The target is an endonuclease from Planctomycetota, possibly a single domain of it: MYYVYILQSLKTGKLYIGHTDNLARRLQEHNTGRGGKYTRQNSPWKLVYSEHRSDRSSAARREQYLKSTRGSQEKKKLAGVFV

The starting binder is a 126-residue nanobody: QVQLVESGGGLVQAGDSLRLSCAASGRTFSDYYMGWFRQALGKEREFVAVIDGGGDLTYYTDSVKGRFTISRDNAKNTVYLQMNSLKPEDTAVYYCARGDAIRFPGTTLRVEVDYWGQGTQVTVSS

Predicted starting complex, target first:
Amino acid sequence: MYYVYILQSLKTGKLYIGHTDNLARRLQEHNTGRGGKYTRQNSPWKLVYSEHRSDRSSAARREQYLKSTRGSQEKKKLAGVFV
Amino acid sequence: QVQLVESGGGLVQAGDSLRLSCAASGRTFSDYYMGWFRQALGKEREFVAVIDGGGDLTYYTDSVKGRFTISRDNAKNTVYLQMNSLKPEDTAVYYCARGDAIRFPGTTLRVEVDYWGQGTQVTVSS
Repeated sequence: MYYVYILQSLKTGKLYIGHTDNLARRLQEHNTGRGGKYTRQNSPWKLVYSEHRSDRSSAARREQYLKSTRGSQEKKKLAGVFV
Repeated sequence: QVQLVESGGGLVQAGDSLRLSCAASGRTFSDYYMGWFRQALGKEREFVAVIDGGGDLTYYTDSVKGRFTISRDNAKNTVYLQMNSLKPEDTAVYYCARGDAIRFPGTTLRVEVDYWGQGTQVTVSS
């Protein structure tokens, strides 16, 4: 089972979009600075949206869509971001 | 089509514990968020708890944190709500819910529910 998720930085308001097979572990990794410089600079993170996907390929395609120009409006809507 | 059947409700005294169960029919139970909501007489249905498909991520409304525990057994297609230190304010009909997404942009968590159970009454006397 896979998830597509959106995090919002409580520090900066920036969004992060990803997919994972373990949402709890991935949240912990982002919030403990183990996800790299971007996630460390913008921690802490709050989960603002998640949906399930049946397989990794479907989750990856959904993530890429939400990161793309075509998916930008939906990403903002799902995350509850204004302006 | 999915059916959700709650059980374990009843009349208890303040300070007692109860465990609610919800048996789900259908396939792919582990692919869904499962949640509990409650509705007191004359009030709107409110979120209580939600658990992810793997059972690793949980959220609770503030009034039940530390007292209630949501869990699931994917082999039995069942979700549970362990309710400890019950208070008269916990009196309500408790509903099991299944959802395919959660949204939490503000302070209120929303589960995108696709199926509701029929409810089970929990009554806590003082």

The site centres on the target strand from Lys46 to Arg53, with Tyr3 and the helical Leu23 and Ala24 nearby. Numbering is sequential along each chain, not by an antibody scheme. In the binder's CDR3 loop, Ile102 and Phe104 pair backbone to backbone with target Ser50 and Val48. CDR1 reaches Tyr3, Ser50 and His52, while CDR2 meets Tyr3, Leu47 and the helix. Every structure and binding effect here is computed, and none is measured. Each candidate is built on and compared with the reference, the best design so far.

Per the modelling, valine in place of Ile102 with tyrosine in place of Arg103 appears to compromise binding severely. In the reference, these CDR3 residues bond to the backbone of target Ser50 and rest against Tyr49, respectively. The candidate cannot be placed reliably, so the cause is unclear.

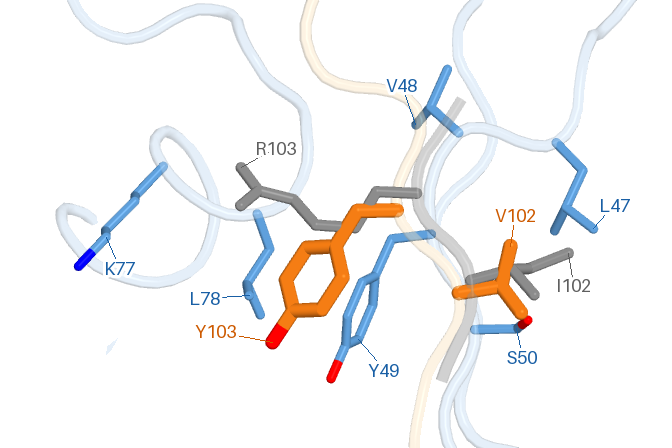
Tyrosine in place of Arg103 and valine in place of Ile102 near target Tyr49 and Ser50, with old side chains gray, new ones orange and target residues blue. Each close-up shows one of several predicted models, with close polar atoms joined by dashes; only those that persist from model to model count as bonds in the text.

According to the prediction, the candidate with valine in place of Ile102 and tyrosine in place of Pro105 binds far worse than the reference. Pro105 lies against target Gly80 and may stiffen the loop that pairs with Ser50. No dependable binding geometry emerges, and the two replacements cannot be separated.

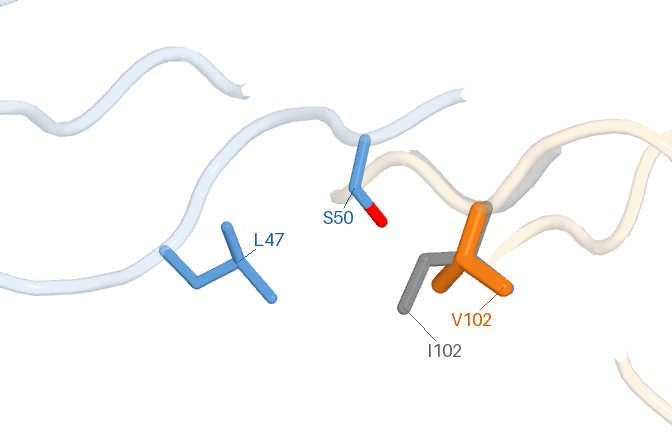
Valine in place of Ile102, beside target Leu47 and Ser50.

The binder is altered by phenylalanine in place of Tyr59 and serine in place of Pro105. Its predicted grip is thereby loosened. The original residues touch target Leu47 and Gly80, respectively. Losing a CDR2 hydroxyl or CDR3 rigidity could matter, but the new complex is too uncertain to tell.

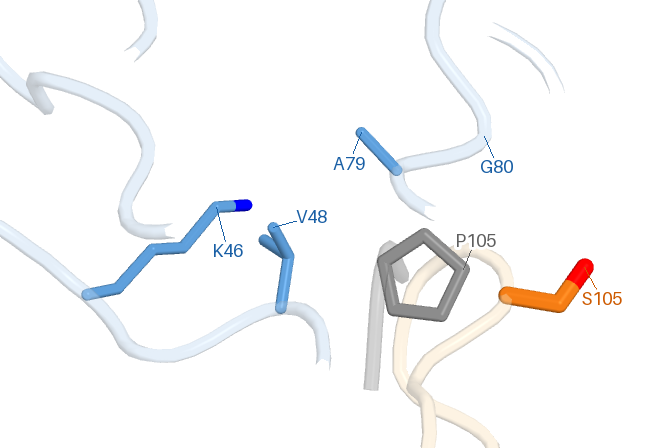
Serine in place of Pro105, near target Lys46, Val48 and Gly80.

Per the calculation, arginine in place of Asp100 with leucine in place of Val111, both in CDR3, appears to boost binding greatly. Asp100 only grazes target Ser50, Glu51 and His52, whereas Arg100 lies against His52 and pairs with its backbone. This plausibly extends the strand pairing while removing a negative charge near Glu51. Position 111 makes no lasting contact either way, though an indirect contribution is possible. Binder Tyr33 shifts its packing from target Tyr3 to Ser50 and His52, and binder Gly53 loses its bond to Tyr3. This candidate becomes the reference.

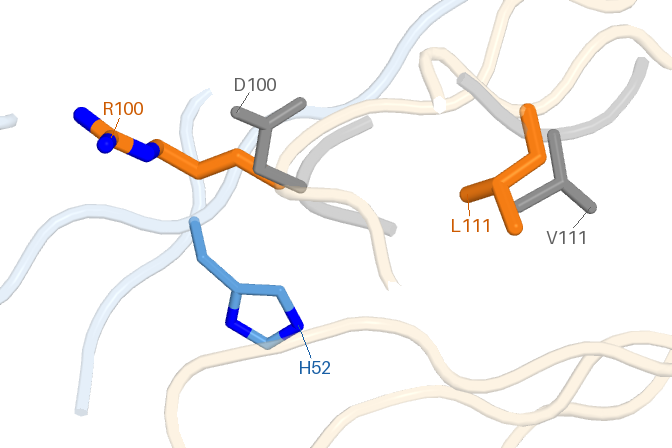
Arginine in place of Asp100 and leucine in place of Val111, with target His52.

The candidate with leucine in place of Tyr33 and glutamine in place of Tyr59 is predicted to bind far worse than the reference. Tyr33 bonds to target Ser50 and covers it and His52, while Tyr59 meets Leu47. Removing both rings probably costs packing surface, although no trustworthy structure shows this.

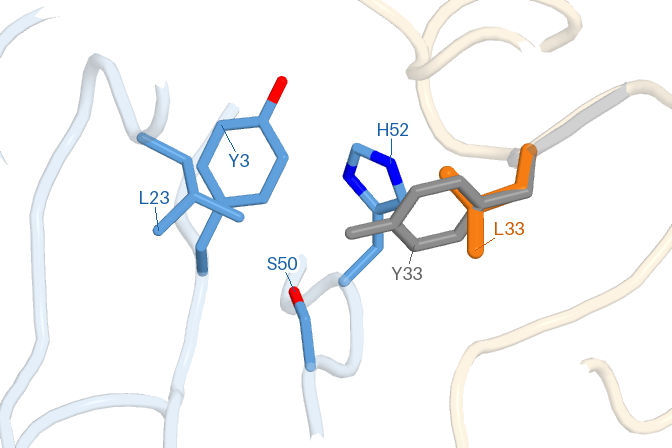
Leucine in place of Tyr33, overlaid on the reference pose near target Tyr3, Ser50 and His52.

The binder takes valine in place of Gly53 and histidine in place of Arg103, and its modelled grip is much loosened. In the reference, the Gly53 backbone bonds to target His52, and Arg103 reaches Tyr49 and Leu78. Valine may crowd CDR2 and histidine may lack reach, but the candidate's placement is unresolved.

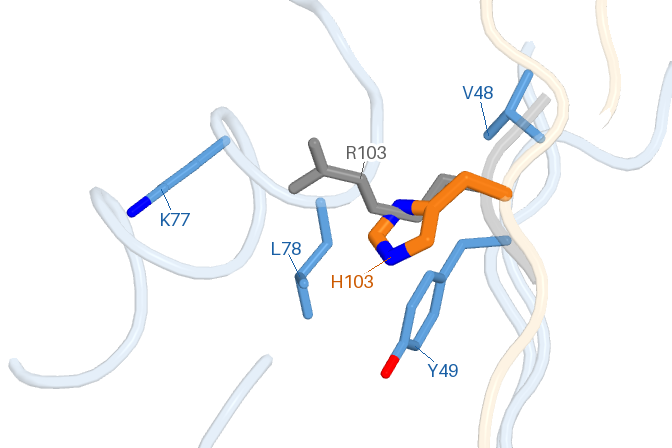
Histidine in place of Arg103, near target Tyr49, Lys77 and Leu78.

Per the prediction, valine in place of Ile102 with tryptophan in place of Phe104 appears to weaken binding sharply. Backbone pairing with target Ser50 and Val48 survives, but Trp104 gains Leu47 while giving up the packing and hydrogen bond at Lys46. Binder Tyr59 loses Leu47, and binder Pro105 loses Lys46 and Gly80. The larger ring may displace its neighbours, though valine could share the cost.

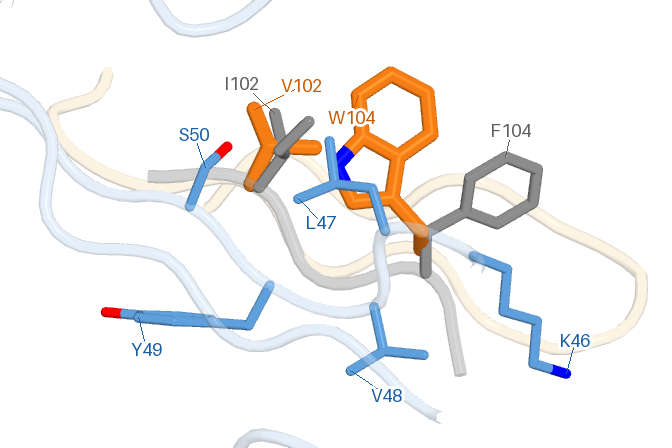
Tryptophan in place of Phe104 and valine in place of Ile102, along target Lys46 to Ser50.

According to the prediction, the candidate with phenylalanine in place of Tyr33 and serine in place of Ala101 binds better than the reference. Phe33 gives up the hydrogen bond to target Ser50 but still covers Ser50 and His52 and adds Tyr3, suggesting that the ring matters more than the hydroxyl. Ser101 sits against target Tyr49 and Glu51, as alanine does. Binder Gly53 regains its bond to Tyr3, and binder Leu57 picks up Ala24. Both replacements carry forward.

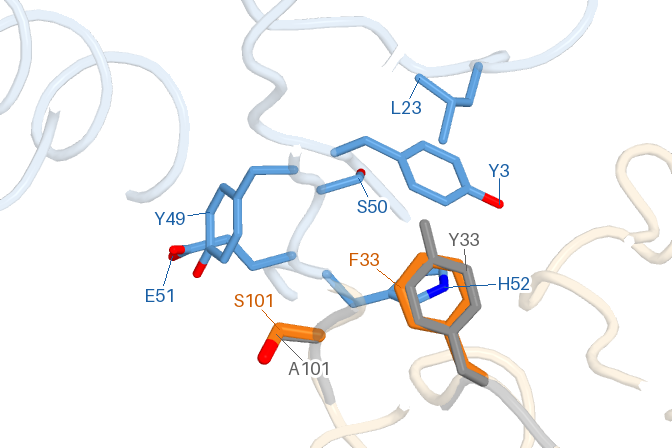
Phenylalanine in place of Tyr33 and serine in place of Ala101, with target Tyr3 and Tyr49 to His52.

The binder is altered by histidine in place of Tyr59 and threonine in place of Ser101. Its computed grip is greatly loosened. His59 no longer holds target Leu47, and Thr101 keeps Tyr49 but loses Glu51. A smaller, more polar ring probably suits leucine poorly, and a branched side chain may fit awkwardly against the strand.

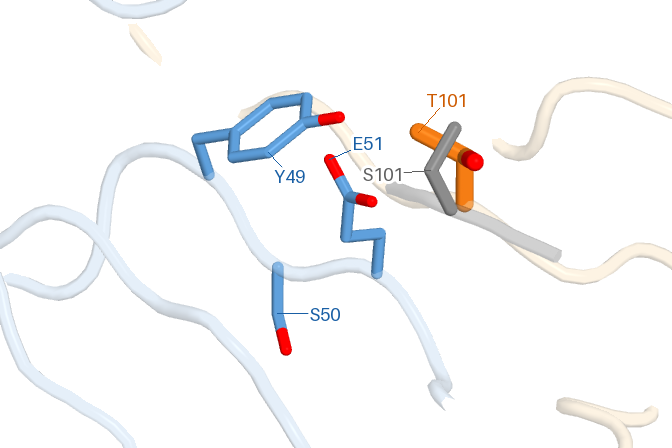
Threonine in place of Ser101, beside target Tyr49, Ser50 and Glu51.

Per the modelling, tyrosine in place of both Phe33 and Asp56 appears to compromise binding heavily. Tyr33 recovers its bond to target Ser50, but target Tyr3 loses both that ring and its bond from binder Gly53. In CDR2, Asp56 skims target Asn22 and Ala24, and Tyr56 skims only Ala24. The hydroxyl at 33 again looks like a poor trade, though it is not tested alone.

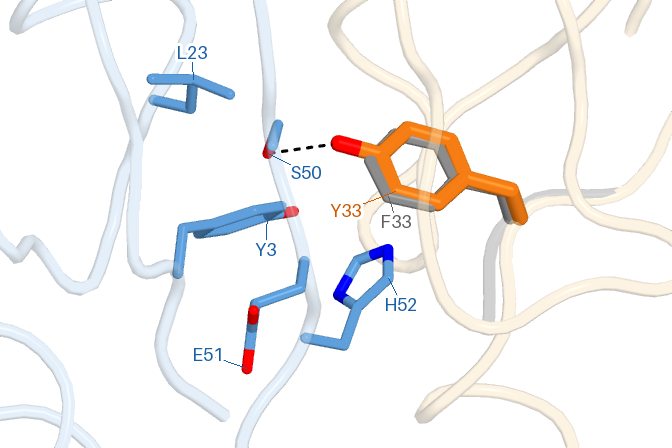
Tyrosine in place of Phe33, among target Tyr3, Ser50 and His52.

The candidate with glutamine in place of both Asp52 and Ile102 is predicted to bind far worse than the reference. Binder Asp52 touches and hydrogen-bonds to target Tyr3, and Ile102 pairs with Ser50. With no reliable geometry for the candidate, disruption of either anchor is only a guess.

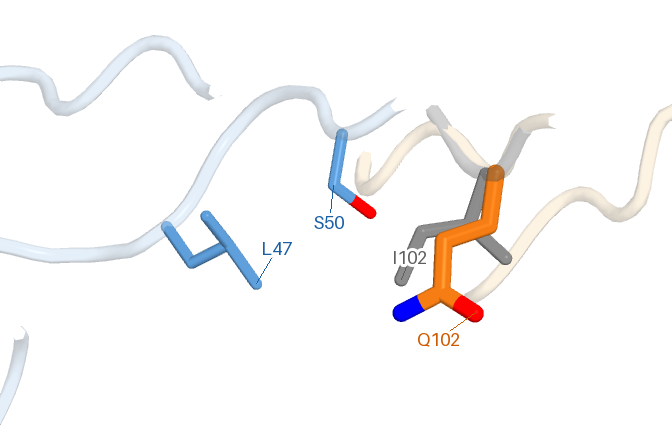
Glutamine in place of Ile102, near target Leu47 and Ser50.

CDR2 receives leucine in place of Gly53 and tryptophan in place of Asp56. The predicted grip is loosened. Leu53 lies against target Met1, Tyr3 and His52, keeping the backbone bond to Tyr3 but losing the one to His52. Trp56 settles on target Asn22, which aspartate only brushes. The added packing may not repay the lost bond.

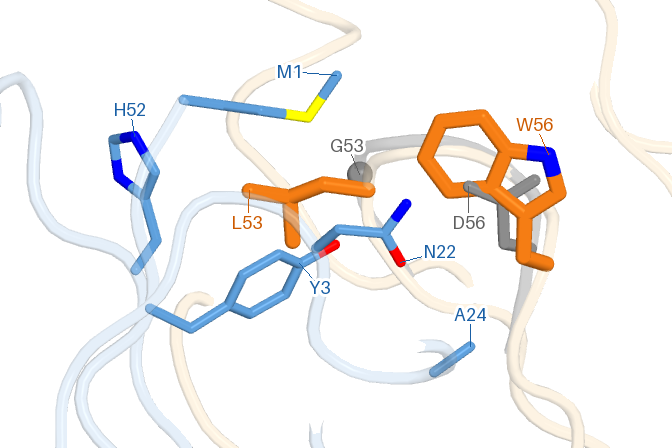
Leucine in place of Gly53 and tryptophan in place of Asp56, with target Met1, Tyr3, Asn22 and His52.

Per the calculation, tyrosine in place of Asp31 with serine in place of Gly53 appears to weaken binding greatly. In CDR1, Tyr31 turns glancing contacts with target Met1 and Ser54 into packing. Ser53 touches Met1 and bonds to Tyr3 and His52, which glycine does through its backbone. Neighbouring binder Gly54 loses its bond to Tyr3, hinting that a side chain at 53 disturbs the loop.

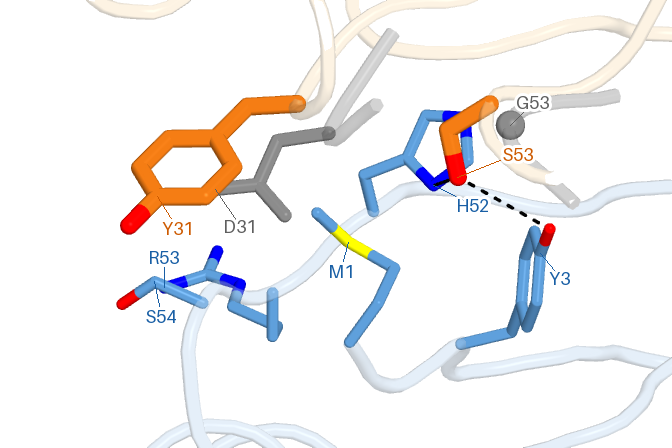
Serine in place of Gly53 and tyrosine in place of Asp31, near target Met1, Tyr3, His52 and Ser54.

According to the prediction, the candidate with arginine in place of both Tyr32 and Gly106 binds far worse than the reference. Position 32 still grazes target His52, position 106 keeps its backbone bond to Lys46, and binder Phe33 gains Glu51. These contacts do not explain the drop, though positive charge near Lys46 might contribute.

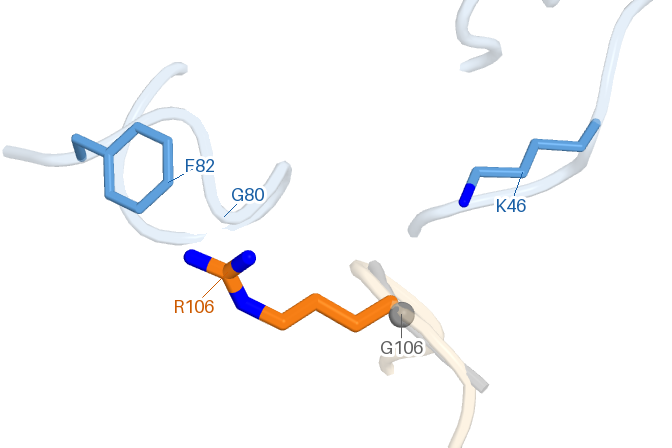
Arginine in place of Gly106, with target Lys46, Gly80 and Phe82.

The binder is altered by alanine in place of Ser30 and serine in place of Gly53. Its modelled grip becomes much looser. Ser30 brushes target Met1 and His52, and Ala30 only Met1, against which binder Asp31 now rests. Ser53 bonds to target Tyr3 through backbone and side chain but loses His52. Glycine again seems the better fit.

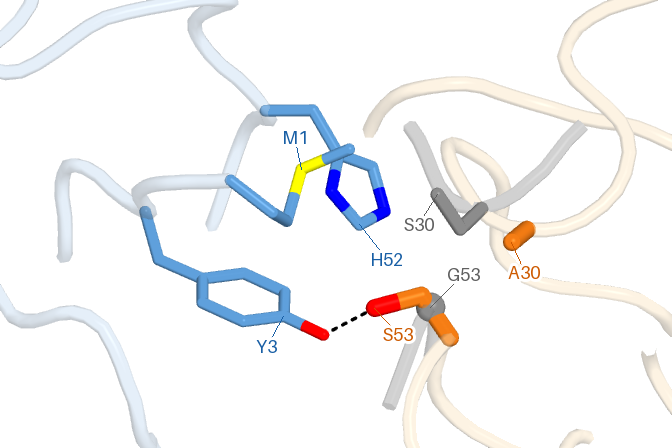
Serine in place of Gly53 and alanine in place of Ser30, near target Met1, Tyr3 and His52.

Per the prediction, threonine in place of Phe33 with tyrosine in place of Gly54 appears to compromise binding severely. Phe33 spans target Tyr3, Ser50 and His52, and the Gly54 backbone bonds to Tyr3. Threonine may be too small and tyrosine too bulky, but the complex is too uncertain to confirm either.

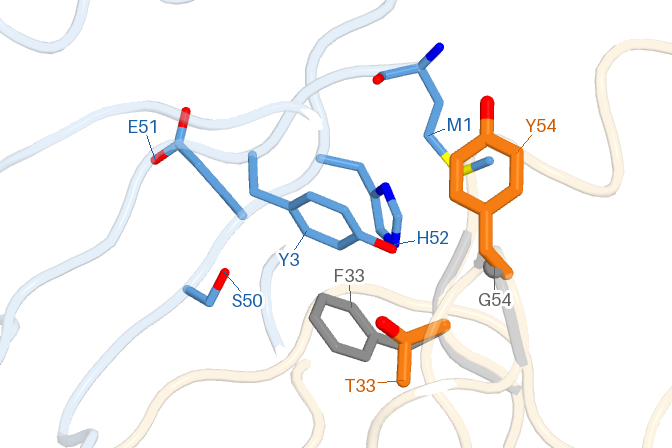
Tyrosine in place of Gly54 and threonine in place of Phe33, overlaid on the reference pose near target Tyr3, Ser50 and His52.

The candidate with glycine in place of Thr28 and aspartate in place of Thr107 is predicted to bind better than the reference. Neither threonine has a stable target contact, nor does Gly28 in CDR1, but Asp107 in CDR3 forms a salt bridge with target Lys46. That charge pairing is a plausible cause, although it is not isolated. Binder Asp31, Leu57 and Phe104 gain target Ser54, Leu27 and Leu47, respectively, while binder Phe33 and Gly53 release Tyr3 and Leu57 leaves Ala24. This candidate becomes the reference.

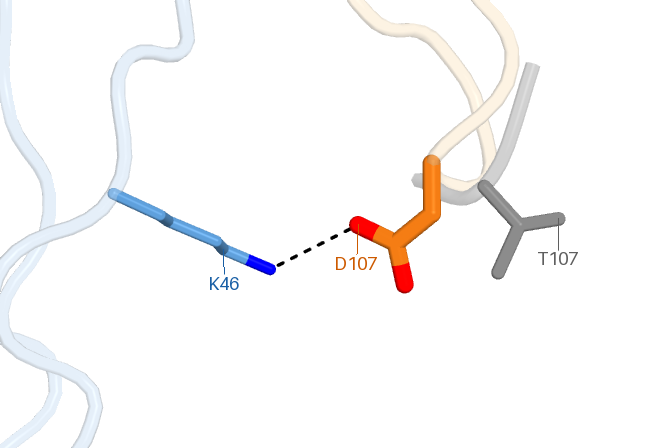
Aspartate in place of Thr107, with target Lys46.

The binder takes leucine in place of Tyr32 and glutamate in place of Asp107, and its computed grip is greatly loosened. Position 32 skims target His52 either way. Glu107 keeps the charge but loses the salt bridge, hardly meeting Lys46, which suggests that side-chain length matters. Binder Arg100 also stops packing against His52, while binder Phe33 and Gly53 return to Tyr3 and Leu57 to Ala24. The reference stands.

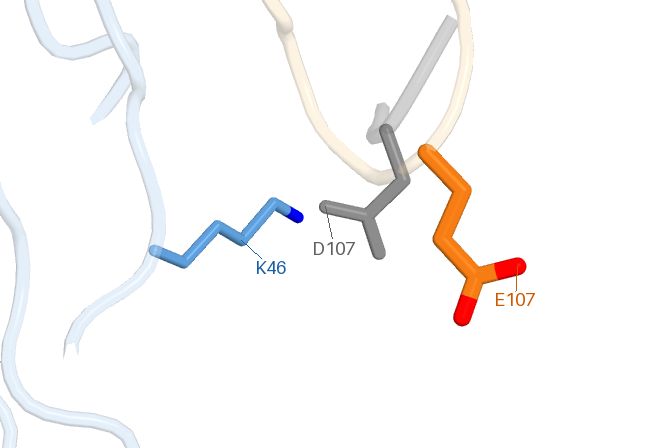
Glutamate in place of Asp107, with target Lys46.

The best design overall carries Gly28, Phe33, Arg100, Ser101, Asp107 and Leu111. It has a confidently modelled interface and is predicted to bind far better than the starting nanobody: QVQLVESGGGLVQAGDSLRLSCAASGRGFSDYFMGWFRQALGKEREFVAVIDGGGDLTYYTDSVKGRFTISRDNAKNTVYLQMNSLKPEDTAVYYCARGRSIRFPGDTLRLEVDYWGQGTQVTVSS

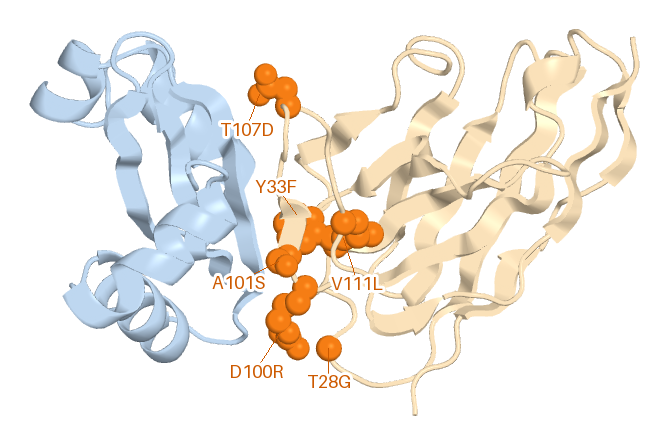
The whole final complex, with the target pale blue, the binder pale orange and side chains that differ from the start as orange spheres.

The predictions favor a binder whose CDR3 pairs with the target strand, with Arg100, Ile102 and Phe104 bonding backbone to backbone with target His52, Ser50 and Val48. Along that loop they favor a small residue at 101 against target Tyr49 and Glu51, a long arginine at 103 over Tyr49, and a short acidic side chain at 107 facing Lys46. Elsewhere they favor phenylalanine at 33 over target Ser50 and His52, tyrosine at 59 on Leu47, and leucine at 57 against Leu23 and Leu27. Binder Asp52, Gly53 and Gly54 supply the hydrogen bonds around target Tyr3 and His52.

The predictions disfavor side chains on those two glycines, nonaromatic residues at 33, and replacement of binder Tyr59, Ile102, Arg103 or Pro105. Even modest enlargements, such as threonine at 101, tryptophan at 104 and glutamate at 107, accompany much weaker predicted binding. Because every candidate changes two residues, these preferences for single positions remain inferences.